# Fitting an antibody to a DUF1161 domain-containing protein

The site on this DUF1161 domain-containing protein posed a mixed chemical problem. Across a helix, a loop and neighboring strands, nonpolar side chains lay among charged and polar groups, and an antibody Fv had to cover the former without stranding the latter away from water or a bonding partner.

Target sequence: MKKLVLAAALLSLAGTTLAAGKPCEELKSEIAAKIDANGATHYSLEVVDKGAAADGKVVGSCEAGTKEIVYKRG

Starting antibody: VH: QVQLVQSGAEVKKPGSSVKVSCKASGYTSSAPGFSWVRQAPGQGLEYLGYILPFMDITNYNDKFKGRVTITADKSTSTAYMELSSLRSEDTAVYYCARYEEKSKGGGIAVWGQGTMVTVSS VL: DVVMTQSPLSLPVTLGQPASISCRSSQSLLDSNGDNLLYWFQQRPGQSPRRLIYKASNRDSGVPDRFSGSGSGTDFTLKISRVEAEDVGVYYCMQALGETDTFGQGTKLEIK

This is the structural model for those sequences.
Amino acid sequence: MKKLVLAAALLSLAGTTLAAGKPCEELKSEIAAKIDANGATHYSLEVVDKGAAADGKVVGSCEAGTKEIVYKRG
Amino acid sequence: QVQLVQSGAEVKKPGSSVKVSCKASGYTSSAPGFSWVRQAPGQGLEYLGYILPFMDITNYNDKFKGRVTITADKSTSTAYMELSSLRSEDTAVYYCARYEEKSKGGGIAVWGQGTMVTVSS
Amino acid sequence: DVVMTQSPLSLPVTLGQPASISCRSSQSLLDSNGDNLLYWFQQRPGQSPRRLIYKASNRDSGVPDRFSGSGSGTDFTLKISRVEAEDVGVYYCMQALGETDTFGQGTKLEIK
């Protein structure tokens, strides 16, 4: 049990490090800062699985393309 | 001080399109957000949409969805608004406006001089 | 859409006297940061609009201190403590909380 949990944690970290693009939380913060600097006042940013956006505009791709960030005004 | 200079007045026939430009002077390094607002003769202000050029984000008033296209050229600090399938009720002064960063005022802060668009047969 | 309602629509004022313009929104304009996303613009005859007040109560740079904004939530007021001749024009409130920006109908201020 402890060995399996440790191995799973190490595989997860190794897989994330080797295959990972920018983390979604980091990209979301960067996009928010740019939108705020451009003066939009009331919007949301939501992380979704790639291709799962039903509405809004995709403004970023993260976690090696597995996730997208969706912008909506209002 | 920031200034917005718009293209000159246009006279158009119904069914045609118009494209108005808005150049921001005094900007050197950032891509300001732009908004477009119109005012029919003797009437109030009506929002068309905006562009955040840095992220290529646009948003449109649903009333004009499908007829309005807003674009920007970041290298020249110029925004454009194109309105297609013109009708007589589209006769108005078209204003561009610059956003201000959210940490201060946000939203519309500075206005261009306006561009008169007349649609008549 | 957020509906913005101004009153009065016409405001004749004696020079040197105060003026007050009301703006109501169909829903609260208070955002999660505690800001009221309500803006005031002045449009002098034949000119483009000029921002006076941002976020309900903040006077823009270069705007005389006789102009003040107040209110929160759904009810907002623009006040001019002593009207001057150059204050003639139409005043608009605008909200920037909703999906689209919307404006009040405008209040035409005139010297009587």

All structures here were predicted, and every verdict on binding was computed from them rather than measured. Each round was compared with the parent sequence, meaning the best design so far. Antibody residues are marked heavy or light, and numbering is sequential along each chain.

## Round 1: light Thr100→Glu

Light Thr100, in CDR-L3, only grazed target Arg73. Replacing it with glutamate left predicted binding about the same, and the parent sequence was retained. Although an acid could in principle pair with arginine, the new side chain found no steady partner on the target.

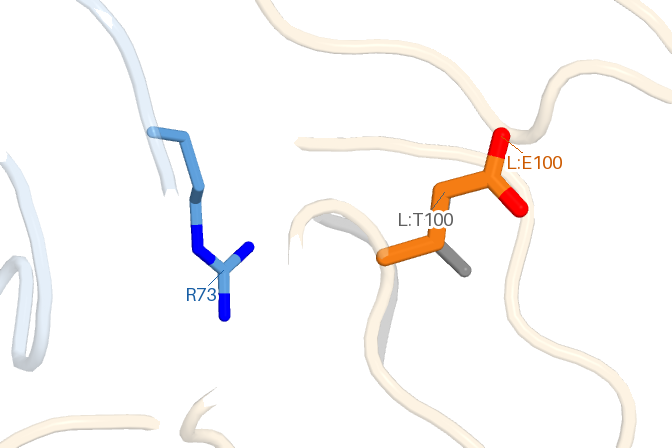
Light Thr100→Glu near target Arg73, with the old side chain in gray, the new one in orange and the target in blue. Each close-up shows one of several predicted models, with close polar atoms joined by dashes; the description keeps to bonds found in a majority of the models.

## Round 2: heavy Lys102→Tyr

Heavy Lys102, in CDR-H3, rested against target Asp36 and Thr41, sharing a backbone hydrogen bond with Asp36 and also bonding to the Thr41 backbone. Tyrosine was computed to be roughly neutral and was not kept.

It merely brushed target Asp36 and Ala40, while heavy Met55 gained contact with target Ile35. That gain may have offset the lost bonds.

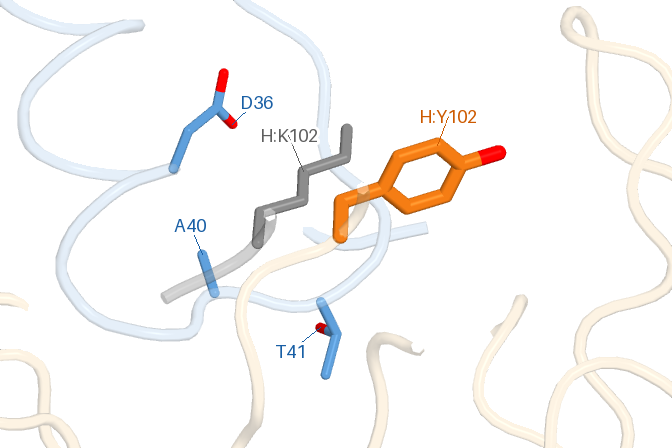
Heavy Lys102→Tyr with target Asp36, Ala40 and Thr41.

## Round 3: light Ala96→Ser and Leu97→Phe

These CDR-L3 neighbors met the target loop. The backbone of light Ala96 hydrogen-bonded to target Thr41, while light Leu97 lay against target His42 and bonded to it through the backbone. The double mutant was predicted to bind more tightly and became the parent sequence.

Both new residues preserved those contacts, and serine added hydrogen bonds to target Thr41 and Arg73. Heavy Thr58 and Asn59 gained bonds to target Lys57 and Arg73, respectively, and heavy Met55 traded target Lys34 for Val59. A small hydroxyl plausibly suited this polar patch, as an aromatic ring might suit histidine, but neither mutation was tested alone.

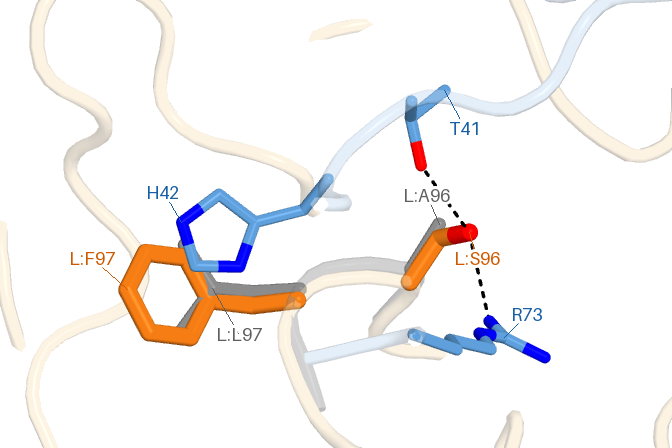
Light Ala96→Ser and Leu97→Phe with target Thr41, His42 and Arg73.

## Round 4: heavy Tyr99→Ser

Heavy Tyr99, in CDR-H3, covered target Gly39. With serine in its place the modelled interface deteriorated, so the mutation was dropped.

Serine still reached Gly39, but among other shifts, hydrogen bonds vanished between heavy Ala31 and target Asn38 and between heavy Asn59 and target Arg73. A small polar side chain may have given the surrounding loops too little support.

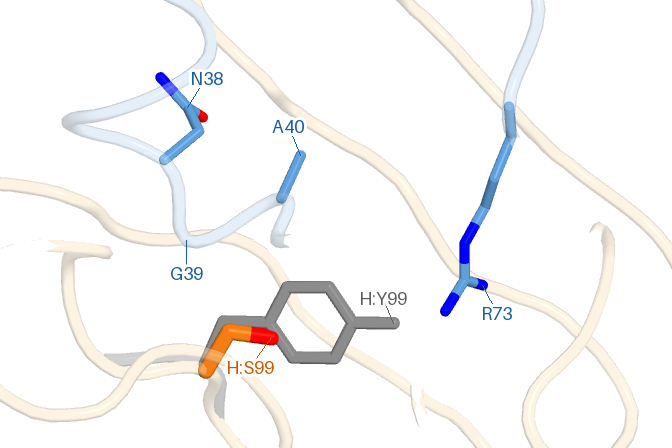
Heavy Tyr99→Ser with target Asn38, Gly39, Ala40 and Arg73.

## Round 5: heavy Ile57→Trp

In CDR-H2, heavy Ile57 sat on a hydrophobic patch formed by target Ile35, Val59 and Tyr71. Tryptophan made little difference to predicted binding, and isoleucine stayed.

The larger ring lay against target Lys57, Tyr71 and Arg73. Heavy Met55 picked up target Ile35 and Tyr71, while heavy Tyr50 lost its hold on Tyr71 and Arg73. Gains and losses apparently balanced.

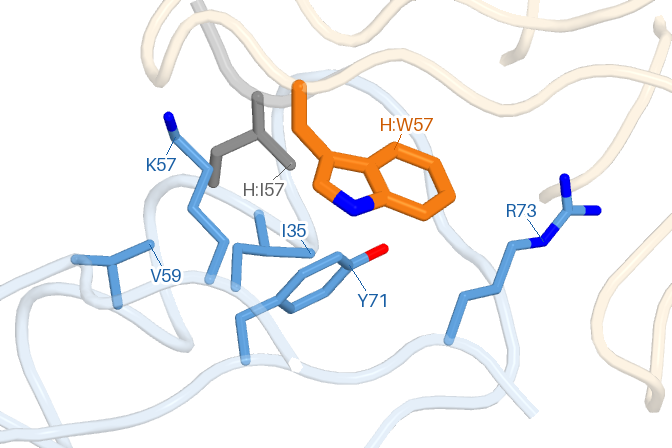
Heavy Ile57→Trp with target Ile35, Lys57, Val59, Tyr71 and Arg73.

## Round 6: heavy Tyr99→Asn and light Glu99→Gln

Heavy Tyr99 lay over target Gly39, and light Glu99, in CDR-L3, skimmed target Arg73 and Gly74. Changing both to amides was computed to be unfavorable, and neither was carried forward.

Asparagine made only faint contact with target Asn38 and Gly39, and the glutamine backbone bonded to Arg73. Heavy Ala31 and Tyr47 lost their hydrogen bonds to the target. The result resembled that of the small polar residue in round 4, although the light mutation could also have contributed.

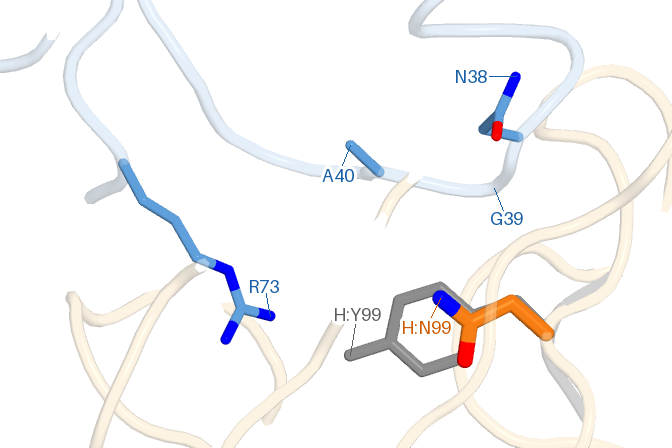
Heavy Tyr99→Asn with target Asn38, Gly39, Ala40 and Arg73.

## Round 7: heavy Tyr99→Leu

The same heavy tyrosine over target Gly39 was next replaced with leucine. The modelled interface improved, and this variant became the parent sequence.

Leucine maintained the Gly39 contact. Hydrogen bonding to target Lys57 passed from heavy Thr58 to the backbone of heavy Asp56, and light Gly98 lost a backbone bond to target Arg73. Taken with serine and asparagine, leucine suggested that this position needed nonpolar bulk but no aromatic ring.

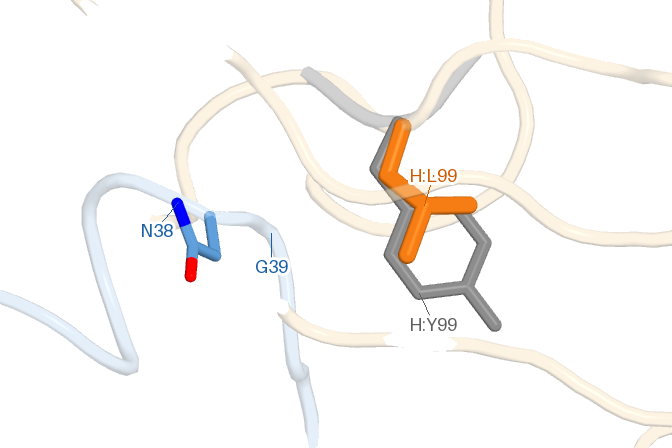
Heavy Tyr99→Leu with target Asn38 and Gly39, the old antibody superimposed on the new pose.

## Round 8: heavy Glu101→Ile

Heavy Glu101, in CDR-H3, leaned on target Ala37 near the end of the helix. Isoleucine was expected to hurt binding and was set aside.

It touched the same alanine, so the contacts did not explain the result. Possibly a flexible, charged side chain suited this spot better than a branched, nonpolar one.

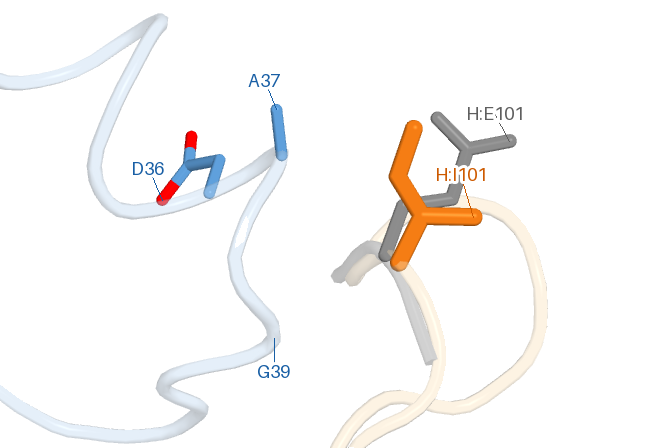
Heavy Glu101→Ile with target Asp36, Ala37 and Gly39.

## Round 9: heavy Phe54→Met

Heavy Phe54, in CDR-H2, pressed against target Lys34 and made a backbone hydrogen bond to target Asn38. Methionine was computed to be favorable and joined the parent sequence.

It retained both interactions and also nestled against Asn38. Its flexible side chain probably followed the helix surface more closely than the rigid ring had.

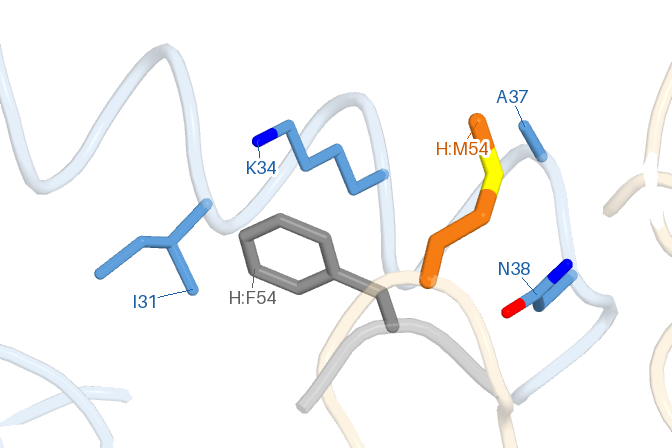
Heavy Phe54→Met with target Ile31, Lys34, Ala37 and Asn38.

## Round 10: heavy Pro32→Thr

Heavy Pro32, in CDR-H1, made only glancing contact with target Asn38. The threonine variant was predicted to bind more weakly, so proline remained.

Threonine scarcely reached target Ala37 and Asn38. Heavy Met55 lost target Val59, although contacts with target Thr41 increased elsewhere. Proline restricts the backbone, so its value may have lain in shaping the loop.

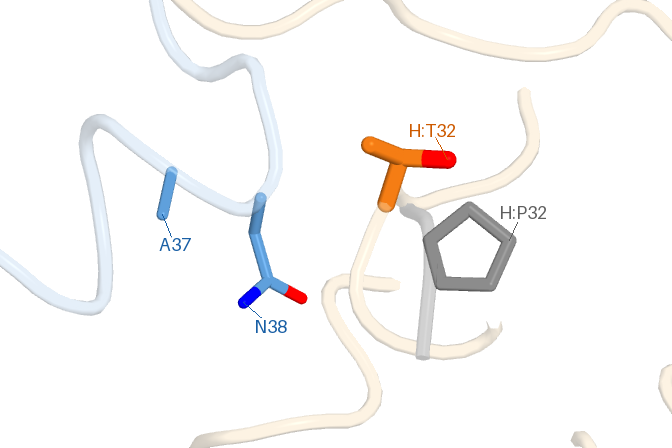
Heavy Pro32→Thr with target Ala37 and Asn38.

## Round 11: heavy Gly107→Val

Heavy Gly107, in CDR-H3, was hydrogen-bonded to target Gly39, backbone to backbone. On mutation to valine the modelled interface deteriorated sharply, and the parent sequence stood.

That bond survived and valine added contact with target Thr41, but light Ser96 lost its backbone bond to the same threonine. The added side chain likely crowded a place where both antibody chains met the target loop.

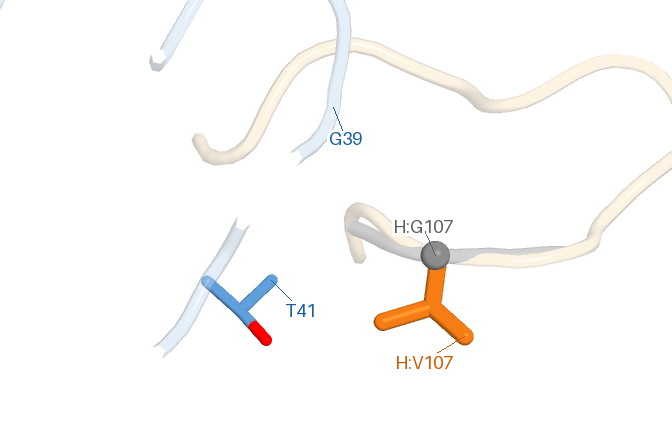
Heavy Gly107→Val with target Gly39 and Thr41.

## Round 12: light Gly98→Arg

Light Gly98, in CDR-L3, lay just within reach of target Arg73 and Gly74. Arginine was computed to be strongly unfavorable and was discarded.

Its own contacts were equally faint, but heavy Tyr47 and Asn59 lost their hydrogen bonds to target Arg73, and heavy Lys102 slipped off target Thr41. Added bulk and positive charge may have disturbed the network around Arg73, or the loop may have needed glycine's flexibility.

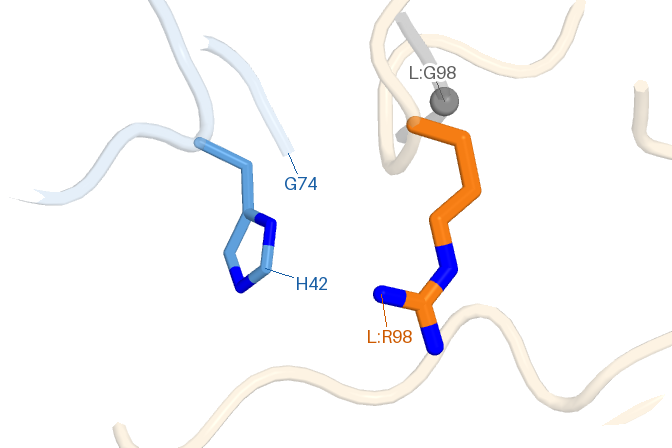
Light Gly98→Arg with target His42 and Gly74.

## Round 13: light Thr100→Glu

The mutation from round 1 was repeated in the current parent sequence, where light Thr100 still only brushed target Arg73. Predicted binding was essentially unchanged, and threonine was kept.

Glutamate also stayed at the fringe of Arg73, while light Ser96 gained packing against target Thr41. Nearness to an opposite charge again produced no salt bridge.

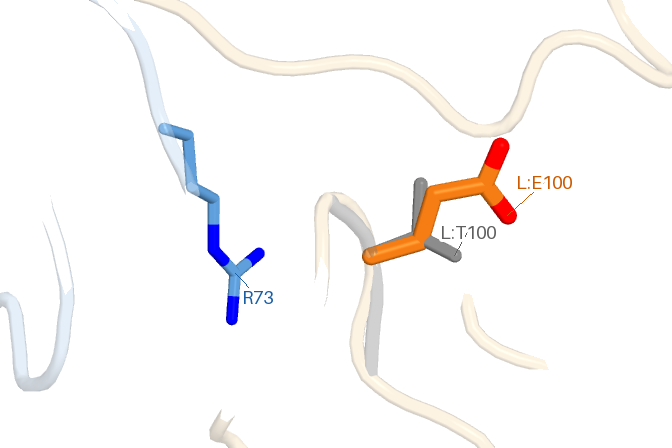
Light Thr100→Glu beside target Arg73.

## Round 14: heavy Met55→Tyr and Gly107→Tyr

Heavy Met55, in CDR-H2, spanned target Ile31, Lys34 and Val59, while heavy Gly107 held its backbone bond to target Gly39. With tyrosine at both positions, the antibody was predicted to bind far more weakly, and neither mutation was adopted.

Heavy Tyr55 added target Ile35 to the old contacts, but heavy Tyr107 gave up the Gly39 bond and lay against target Thr41. Heavy Leu52 and Met54 lost interactions with target Asn38. Crowding at heavy position 107 would fit round 11, though the effect of Tyr55 was not isolated.

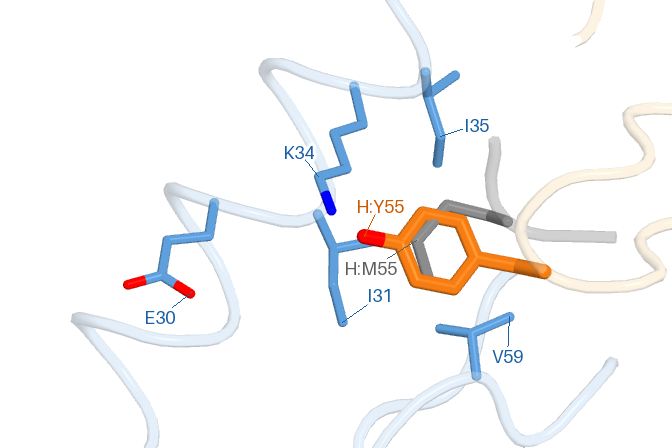
Heavy Met55→Tyr with target Glu30, Ile31, Lys34, Ile35 and Val59.

## Round 15: heavy Ile57→Phe

Heavy Ile57, still seated on target Ile35, Val59 and Tyr71, was changed to phenylalanine. This was expected to hurt binding greatly, and the parent sequence was retained.

The ring kept those partners and added target Lys57, but heavy Met55 lost target Val59 and heavy Ala31 lost its bond to target Asn38. Since the larger tryptophan had been tolerated, size alone was no explanation. Perhaps a ring that stayed on the patch disturbed its neighbors, whereas tryptophan had shifted toward other partners.

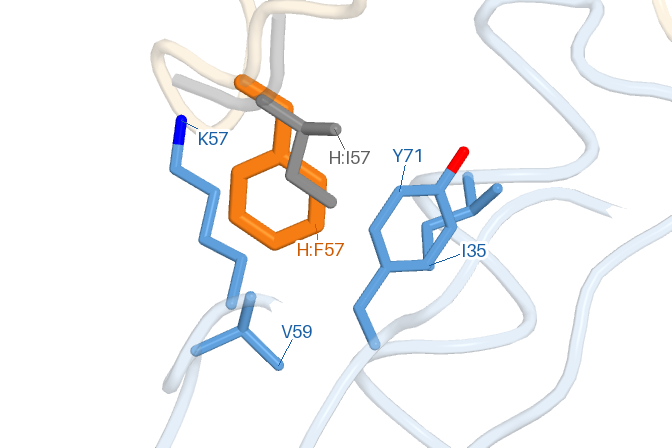
Heavy Ile57→Phe with target Ile35, Lys57, Val59 and Tyr71.

## The resulting design and the target's preferences

The best design overall came from round 9 and carried light Ala96→Ser and Leu97→Phe with heavy Tyr99→Leu and Phe54→Met. It was predicted to bind far more tightly than the starting antibody, and its interface was modelled with confidence.

Final antibody: VH: QVQLVQSGAEVKKPGSSVKVSCKASGYTSSAPGFSWVRQAPGQGLEYLGYILPMMDITNYNDKFKGRVTITADKSTSTAYMELSSLRSEDTAVYYCARLEEKSKGGGIAVWGQGTMVTVSS VL: DVVMTQSPLSLPVTLGQPASISCRSSQSLLDSNGDNLLYWFQQRPGQSPRRLIYKASNRDSGVPDRFSGSGSGTDFTLKISRVEAEDVGVYYCMQSFGETDTFGQGTKLEIK

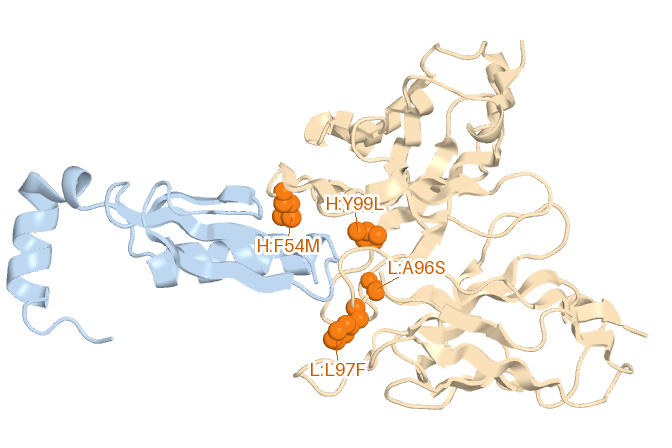
The whole final complex, with the target in pale blue, the antibody in pale orange and the side chains that differ from the start as orange spheres.

Against the target's helix and strands, the predictions favored nonpolar, nonaromatic side chains in CDR-H2: flexible heavy Met54 and Met55 around target Lys34, and branched heavy Ile57 on target Ile35, Val59 and Tyr71.

Along the target loop, they favored the nonpolar bulk of heavy Leu99 over Gly39, with heavy Gly107 supplying a backbone bond without a side chain. The hydroxyl of light Ser96 and the ring of light Phe97 were favored as a pair at target Thr41 and His42. Target Arg73 was held by polar partners, through hydrogen bonds from heavy Tyr47, heavy Asn59 and light Ser96 and a salt bridge from light Asp101.

The predictions argued against small polar residues at heavy 99, added bulk at heavy 107, phenylalanine at heavy 57 and arginine at light 98. They also preferred heavy Pro32 to threonine and heavy Glu101 to isoleucine. An added contact alone was a poor guide to predicted binding, because it could come at the expense of neighboring ones.